# A helical minibinder against a hemerythrin domain

The starting design is an 81-residue minibinder that lays three helices against a largely helical face of its target, a hemerythrin domain-containing protein from an Alphaproteobacteria bacterium. All structures and binding effects here come from computation, not measurement.

Target sequence: MKNLDRFRHEHAEILGIAYEIRHLLQPDHVSKNAGMLHALLAQLTRKTLAHLLHEDRSVYQELLLSEHEPTRMLARNHAQSMGCFADSLKHYLNDWPDTQTLARKPKQFCEQTQALIADLERRIDHEERGLYPFSEGRA

Starting binder: SEEEELLEALDAALFEFDNPALEALEDRLFAALRRAQRRSERGESSEEDVAEISFLEEIYREALDEFEDFVLSYRARIFNQ

In silico complex, binder last:
């Protein structure tokens, strides 16, 4: 059974956390907000990775059941794209491991975090406009 | 089959990582951060708040790192990447 309403809800949660982070991303305020920013980024990471696994479970089942090769290729290409984001997220977290690092390089932190969030937002939009309508049409 | 075994392993891991324990640690961390922020705004910062936050951050980060490693390892096996 597809859980697209669940996935859209998960997207809303992720975007809400991203909004909270963006609100705090002022270089002059990073040191003051470093603890909260670090925790919000960890929460964003957890929810994004959990969401990815939920989609992988659903997408992988559809790949096994679909007889249509272009459908299988579309789903596989999307999953690889999300895998690239998950790798980027791991590298990002390794670059920003603690509150002291955030506070030491606030401008660089803000720039990289804005880029990460923008990439995440684009991928969520792609899923909601492309993958989800396609999956619903095949149900 | 190998595919069925991988799906069963994913389901078991999703149950474990969707386990409320990780979310509960997260809730405790945010609660501690909010308490510390309110005290700081009143000029009442304490070493106890700092110690609590540091401890919760360490535990949560270790659990998150394990989850992240699982996700990346699992996807490499499933999608050959």

The binder's first helix rests against target Leu53, His54 and Arg57. Its second follows the target from Gly35 to Arg46, and its third runs past target Ala42, Leu49 and Asp56, also reaching Ala79 and Lys90. Each round mutates the baseline, the best binder so far, and mutations carry forward only when the prediction improves.

## Across the three helices

Problem: What do leucine 14 to alanine, phenylalanine 30 to valine and leucine 64 to glycine do to binding?

Solution: They greatly weaken predicted binding. Binder Val30 only grazes the patch Phe30 covered, target Met36, Ala39, Leu40 and Gln43. Binder Gly64 gives up target Ala42, Thr45 and Arg46, and Ala14 loses target His54. Removing so much nonpolar surface probably leaves the interface underpacked.

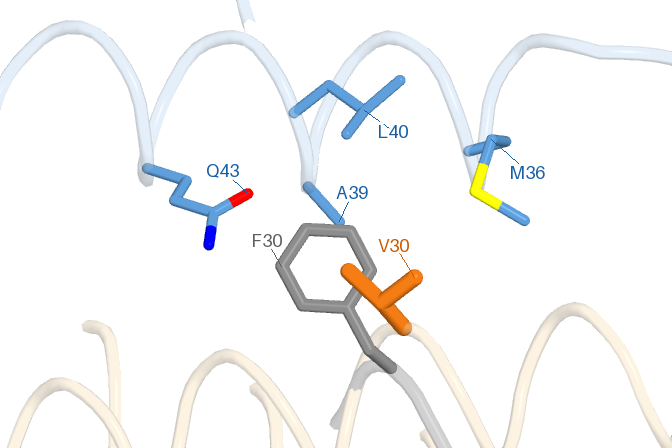
Phenylalanine 30 to valine beside target Met36, Ala39, Leu40 and Gln43, with the old side chain gray, the new one orange and target residues blue. The close-ups each come from a single predicted structure, whose polar contacts are dashed; the text goes by what most predictions agree on, which may be fewer bonds.

Problem: Does the variant with leucine 7 to lysine and leucine 22 to tyrosine lose or gain affinity?

Solution: Neither, by prediction. Binder Lys7 merely brushes target Arg57, where leucine packed, while Tyr22 keeps the contact with target Arg46. Both positions seem tolerant.

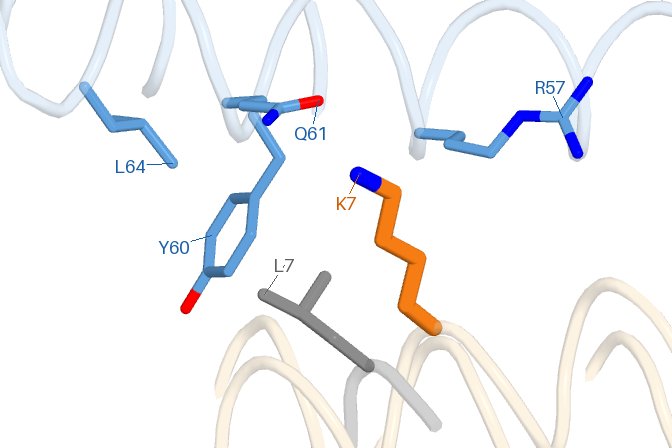
Leucine 7 to lysine, near target Arg57 and Gln61.

Problem: What do phenylalanine 30 to asparagine and isoleucine 78 to valine do to the strength of the complex?

Solution: They weaken the modelled complex. Binder Asn30 trades broad packing for a hydrogen bond to target Gln43, and binder Glu26 loses its own bond to that residue. Binder position 78 makes no lasting contact either way, so the missing ring is the likelier cause.

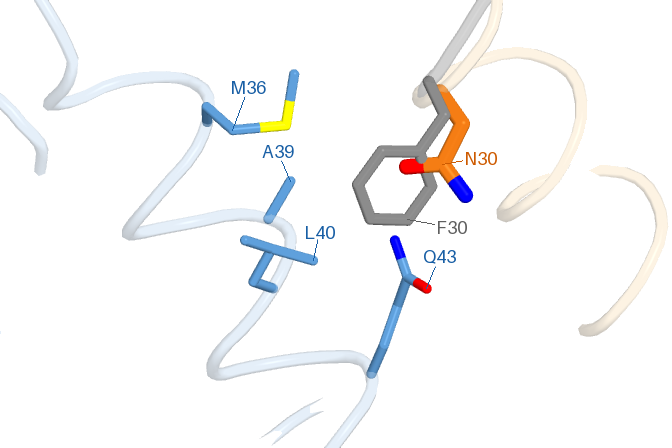
Phenylalanine 30 to asparagine, near target Met36 and Gln43.

Problem: Would glutamate 26 to threonine and aspartate 69 to tryptophan leave the design binding any differently?

Solution: Yes, more weakly in the prediction. The binder's salt bridges from these positions to target Arg46 and Lys90 disappear, and Trp69 finds no steady partner. Binder Glu23 pairs with target Arg46 and Lys47, apparently without making up the loss.

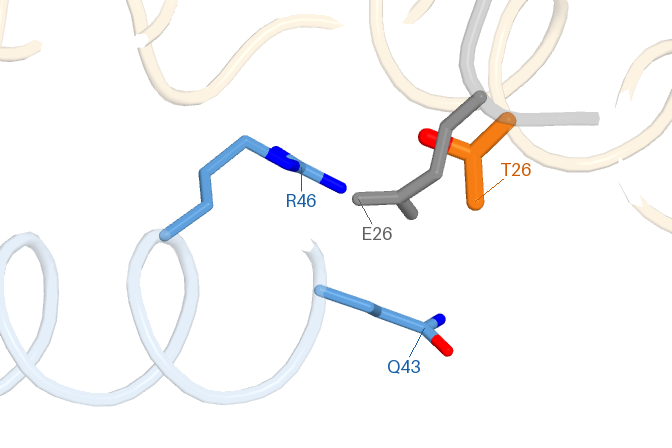
Glutamate 26 to threonine, beside target Gln43 and Arg46.

Problem: Is binding impaired by leucine 7 to phenylalanine and arginine 75 to asparagine?

Solution: No, predicted binding is preserved. Binder Phe7 packs against target Tyr60 instead of Arg57. Binder Asn75 replaces the salt bridge to target Asp56 with a hydrogen bond and still bonds to the target's Ala79 backbone, suggesting that positive charge is dispensable here.

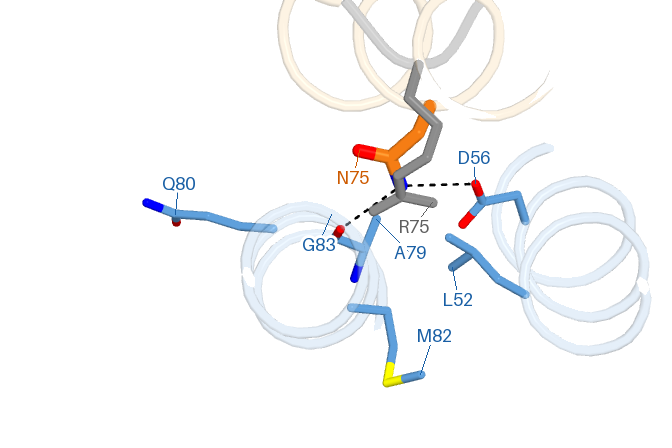
Arginine 75 to asparagine, near target Leu52, Asp56 and Ala79.

Problem: Do leucine 10 to phenylalanine, glutamate 26 to leucine and phenylalanine 30 to threonine make this binder stickier?

Solution: No, it is predicted to be far less sticky. Binder Leu26 cannot form glutamate's polar bonds, Thr30 hardly reaches target Ala39, and binder Leu29 and Leu33 lose packing. Loosening the second helix seems to outweigh the wider contact of binder Phe10 with target Leu53, Asp56 and Arg57.

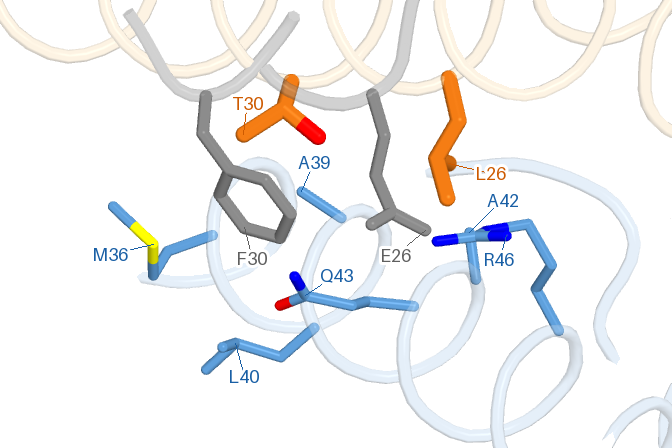
Phenylalanine 30 to threonine and glutamate 26 to leucine, facing target Ala39, Gln43 and Arg46.

Problem: What do arginine 34 to glutamate, valine 71 to threonine and arginine 75 to glutamate do to binding?

Solution: Nothing notable; computed binding holds steady. Binder position 34 stays peripheral, and Thr71, shaped like valine, keeps target Leu49 and Leu53. Binder Glu75 puts a like charge beside target Asp56, and the contacts do not explain why this is tolerated.

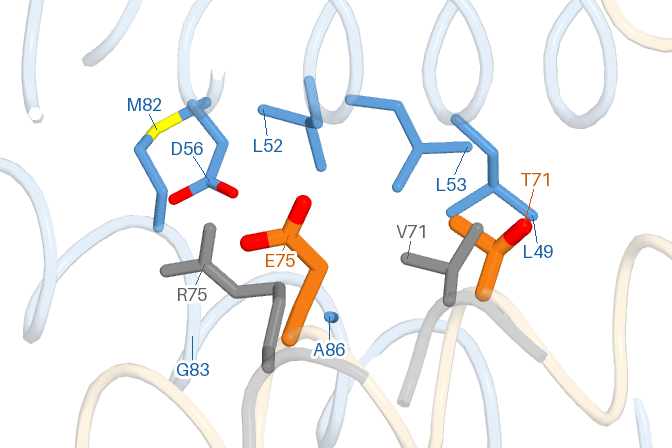
Arginine 75 to glutamate and valine 71 to threonine, near target Leu49, Leu53 and Asp56.

Problem: Is affinity lost or gained with leucine 7 to phenylalanine and arginine 75 to glycine?

Solution: Predicted affinity is lost. Binder Phe7 meets target Tyr60 and Gln61, but Gly75 abandons target Leu52, Asp56 and Ala79. The earlier Phe7 variant with Asn75 held steady, which points to glycine, perhaps because it lacks a side chain and favors helices poorly.

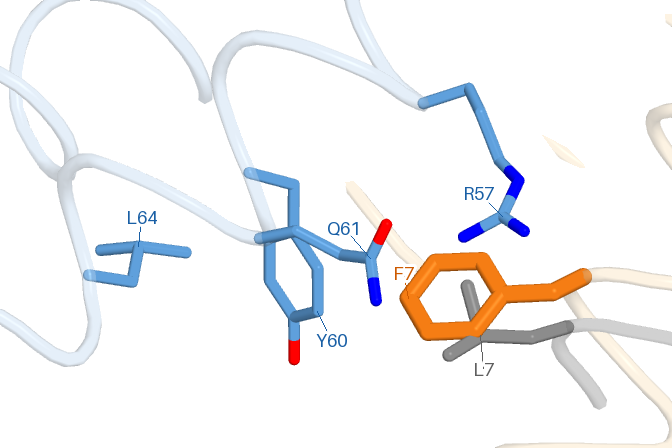
Leucine 7 to phenylalanine, near target Arg57, Tyr60 and Gln61.

## Around target Met36 and Gln43

Problem: How do phenylalanine 30 to tyrosine, leucine 64 to phenylalanine and valine 71 to leucine affect the strength of the complex?

Solution: They are predicted to weaken it sharply. Binder Tyr30 keeps target Met36 and Leu40 but loses Ala39 and Gln43. Binder Phe64 loses target Ala42, while Leu71 retains valine's partners. All three side chains grow, so the surfaces may fit together less closely.

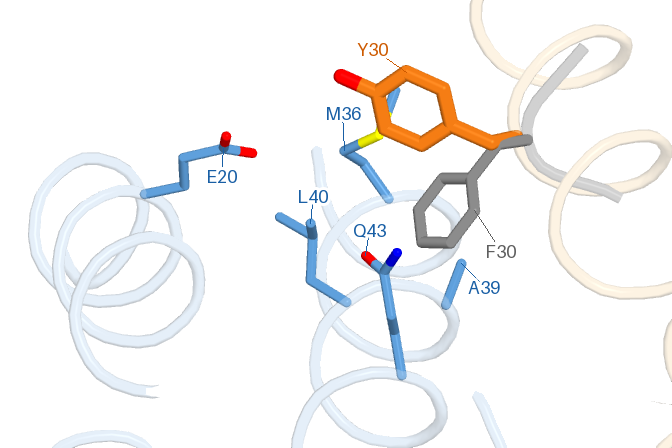
Phenylalanine 30 to tyrosine, beside target Met36, Ala39, Leu40 and Gln43.

Problem: Would binding differ with phenylalanine 30 to asparagine, arginine 34 to serine and aspartate 69 to glutamate?

Solution: Yes, it is expected to be much weaker. Binder Asn30 again offers only a hydrogen bond to target Gln43, Ser34 falls short of target Met36, and Glu69 fails to pair with target Lys90. These last changes may compound the loss of the ring.

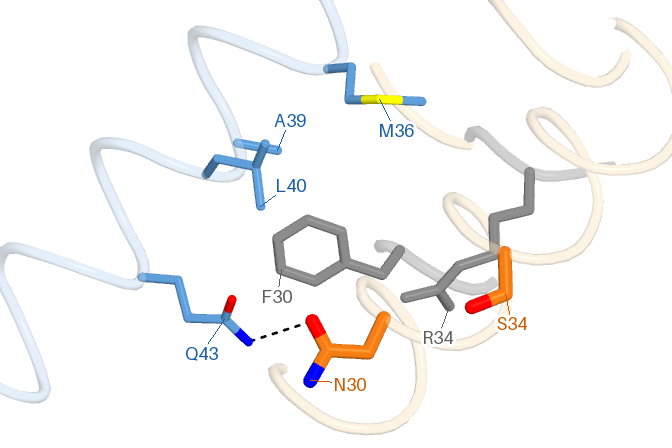
Phenylalanine 30 to asparagine and arginine 34 to serine, near target Met36 and Gln43.

## Along the binder's third helix

Problem: Do leucine 10 to asparagine and leucine 72 to tyrosine impair binding?

Solution: No, it is preserved in the model. Binder Tyr72 gives up leucine's packing against target Ala86, Asp87 and Lys90, and binder Asp69 loses its salt bridge. A new hydrogen bond from binder Asn10 to the target's Leu53 backbone may compensate.

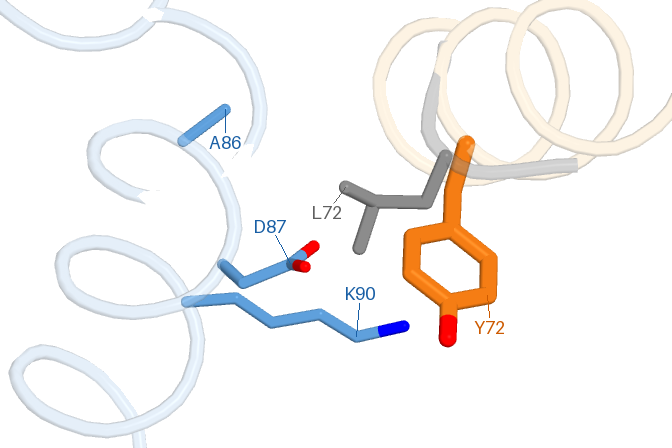
Leucine 72 to tyrosine, near target Ala86, Asp87 and Lys90.

Problem: Do leucine 14 to lysine, tyrosine 74 to phenylalanine and arginine 75 to histidine make the binder stickier?

Solution: Yes, stickier by prediction, and this variant replaces the starting design as the baseline. Binder Phe74 extends from target Leu53 to Asp56 and Arg57. Binder His75 hydrogen-bonds to target Asp56 in place of the salt bridge and nestles against target Leu52, Ala79 and Gly83. Closer ring packing plausibly outweighs the contacts lost at binder position 14, though no mutation is tested alone.

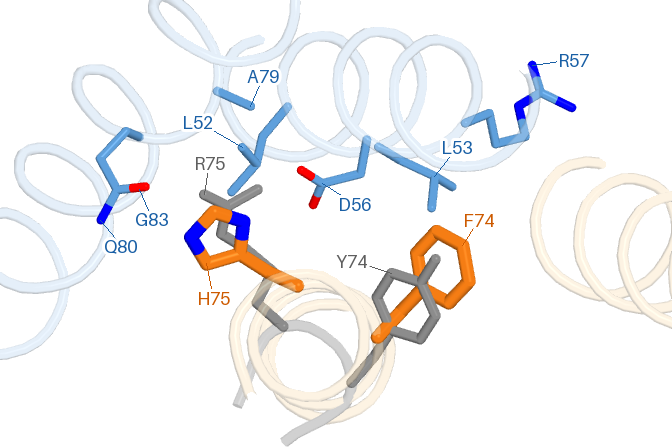
Arginine 75 to histidine and tyrosine 74 to phenylalanine, facing target Leu52, Leu53, Asp56 and Arg57.

Problem: What do leucine 64 to histidine and phenylalanine 79 to leucine do to binding?

Solution: They strengthen predicted binding, and both join the baseline. Binder His64 still packs against target Ala42 and Thr45 and adds a hydrogen bond to the Ala42 backbone, which leucine's side chain cannot make. Binder Leu79 keeps target Ala79, adds Gln80 and bonds through its backbone to target Arg76. The binder also shifts its pose, so the gain may be spread across the interface.

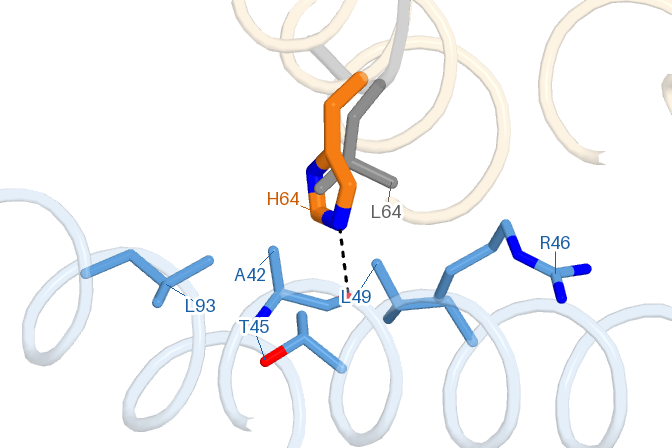
Leucine 64 to histidine, beside target Ala42, Thr45 and Arg46.

## The second and third helices and the first loop

Problem: Does affinity fall or rise with phenylalanine 30 to tryptophan and phenylalanine 74 to arginine?

Solution: Computed affinity falls. Binder Trp30 loses target Gln43, and Arg74 keeps only target Leu53. Tryptophan may be too bulky for its patch, and arginine may sit poorly near the target's positive Arg57.

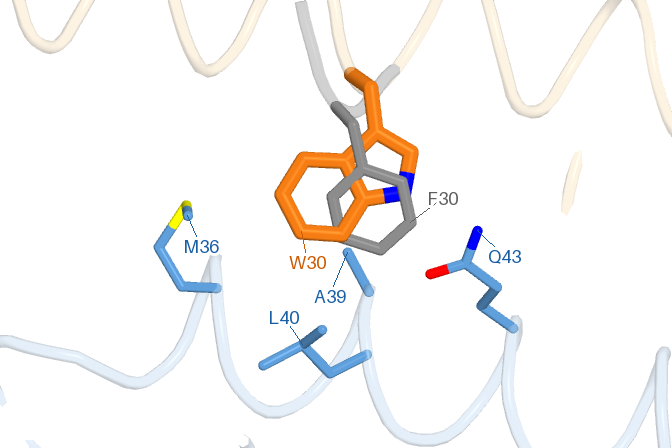
Phenylalanine 30 to tryptophan, near target Met36, Leu40 and Gln43.

Problem: What do glutamate 16 to phenylalanine, leucine 33 to valine and glutamate 68 to phenylalanine do to the complex?

Solution: They weaken it, according to the prediction. Binder Phe68 reaches beyond target Leu49 to Leu89, Lys90 and Leu93, while binder Val33 keeps its partners and Phe16 has none. Elsewhere, binder Phe17 leaves target Leu53 and Arg57. The contacts give no clear cause.

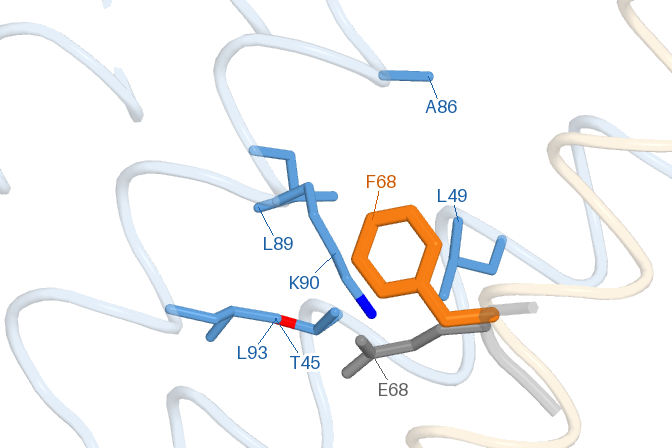
Glutamate 68 to phenylalanine, among target Leu49, Leu89, Lys90 and Leu93.

Problem: Would aspartate 18 to glutamine, glutamate 62 to alanine and isoleucine 78 to glutamine change binding?

Solution: No, predicted binding is essentially the same. Binder Gln18 loses aspartate's links to target Arg6 and His54, Gln78 only skims target Asp56, and binder position 62 stays out of contact. Binder Phe15 settles onto target Ala50, Leu53 and His54 as binder Phe17 lets go, suggesting an adaptable loop.

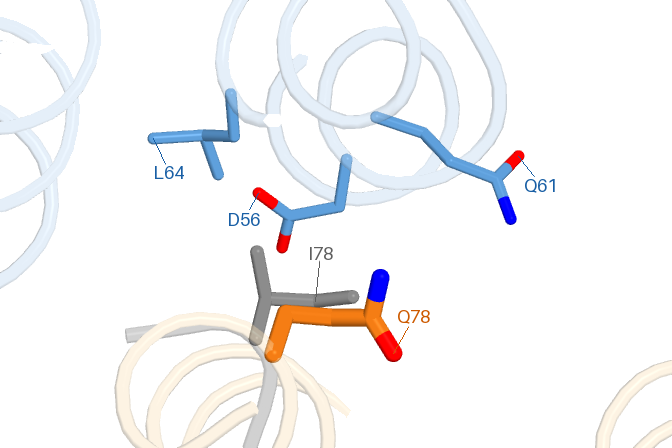
Isoleucine 78 to glutamine, near target Asp56 and Gln61.

Problem: Is binding impaired by histidine 64 to phenylalanine and isoleucine 78 to lysine?

Solution: Yes, modelled binding is impaired. Binder Phe64 reaches target Leu93 but loses both packing and the hydrogen bond at target Ala42, and Lys78 scarcely meets target Asp56. A ring alone seems insufficient at binder position 64, although the lysine may contribute.

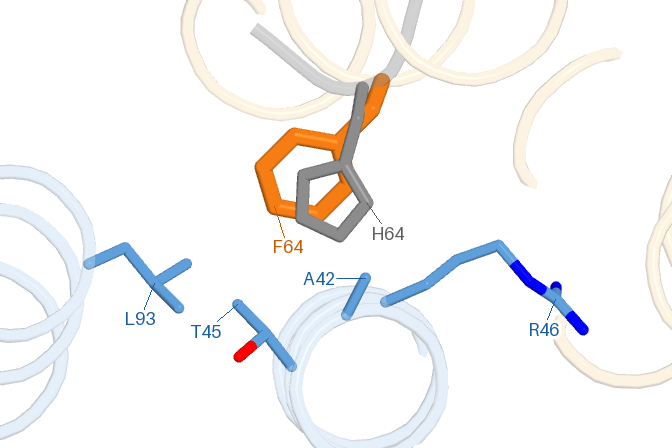
Histidine 64 to phenylalanine, beside target Ala42, Thr45, Arg46 and Leu93.

Problem: Do arginine 34 to methionine and tyrosine 60 to phenylalanine make the binder stickier?

Solution: No, it is computed to be far less sticky. Binder Met34 still grazes target Met36, and Phe60 still rests on target Ala42. Binder Glu26 loses its hydrogen bond to target Gln43 and binder Phe17 changes partners, but the contacts do not readily explain so large a drop.

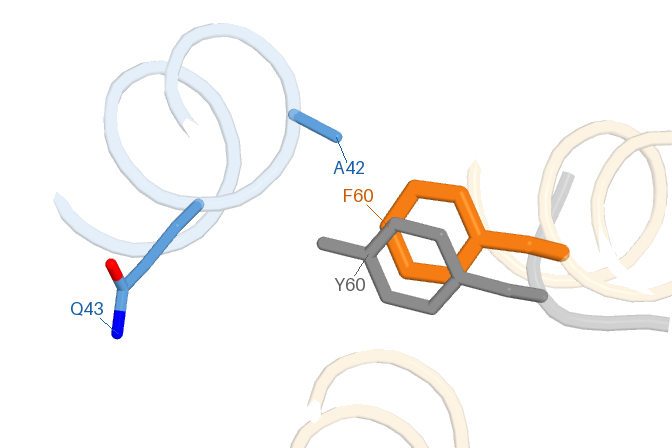
Tyrosine 60 to phenylalanine, beside target Ala42 and Gln43.

## The whole interface

The best predicted design carries leucine 14 to lysine, leucine 64 to histidine, tyrosine 74 to phenylalanine, arginine 75 to histidine and phenylalanine 79 to leucine. Its interface is modelled with confidence.

Final binder: SEEEELLEALDAAKFEFDNPALEALEDRLFAALRRAQRRSERGESSEEDVAEISFLEEIYREAHDEFEDFVLSFHARILNQ

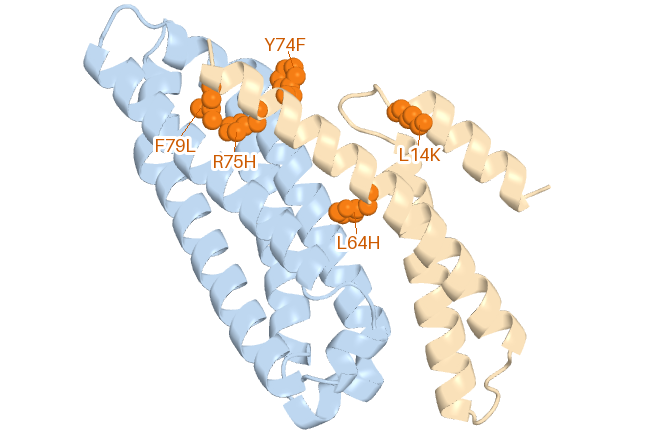
The final complex, with the target pale blue, the binder pale orange and side chains that differ from the start as orange spheres.

On the binder's second helix, the predictions favor Phe30 against the mostly nonpolar patch of target Met36, Ala39 and Leu40, with acidic Glu26 facing target Gln43 and Arg46. Every variant replacing either fares worse, though always alongside other mutations.

On the third helix, they favor nonpolar Phe67, Phe70, Val71 and Phe74 over target Leu49 and Leu53. Binder positions 64 and 75 appear best served by histidines, which both pack and hydrogen-bond at target Ala42 and Asp56, respectively. Binder positions 7, 18, 22 and 72 seem more forgiving.

The predictions argue against glycine at binder position 64 or 75 and phenylalanine at 64, and they suggest caution in replacing binder Arg34 and Tyr60 together. Overall, they favor close-fitting side chains with well-placed polar groups over added hydrophobic bulk.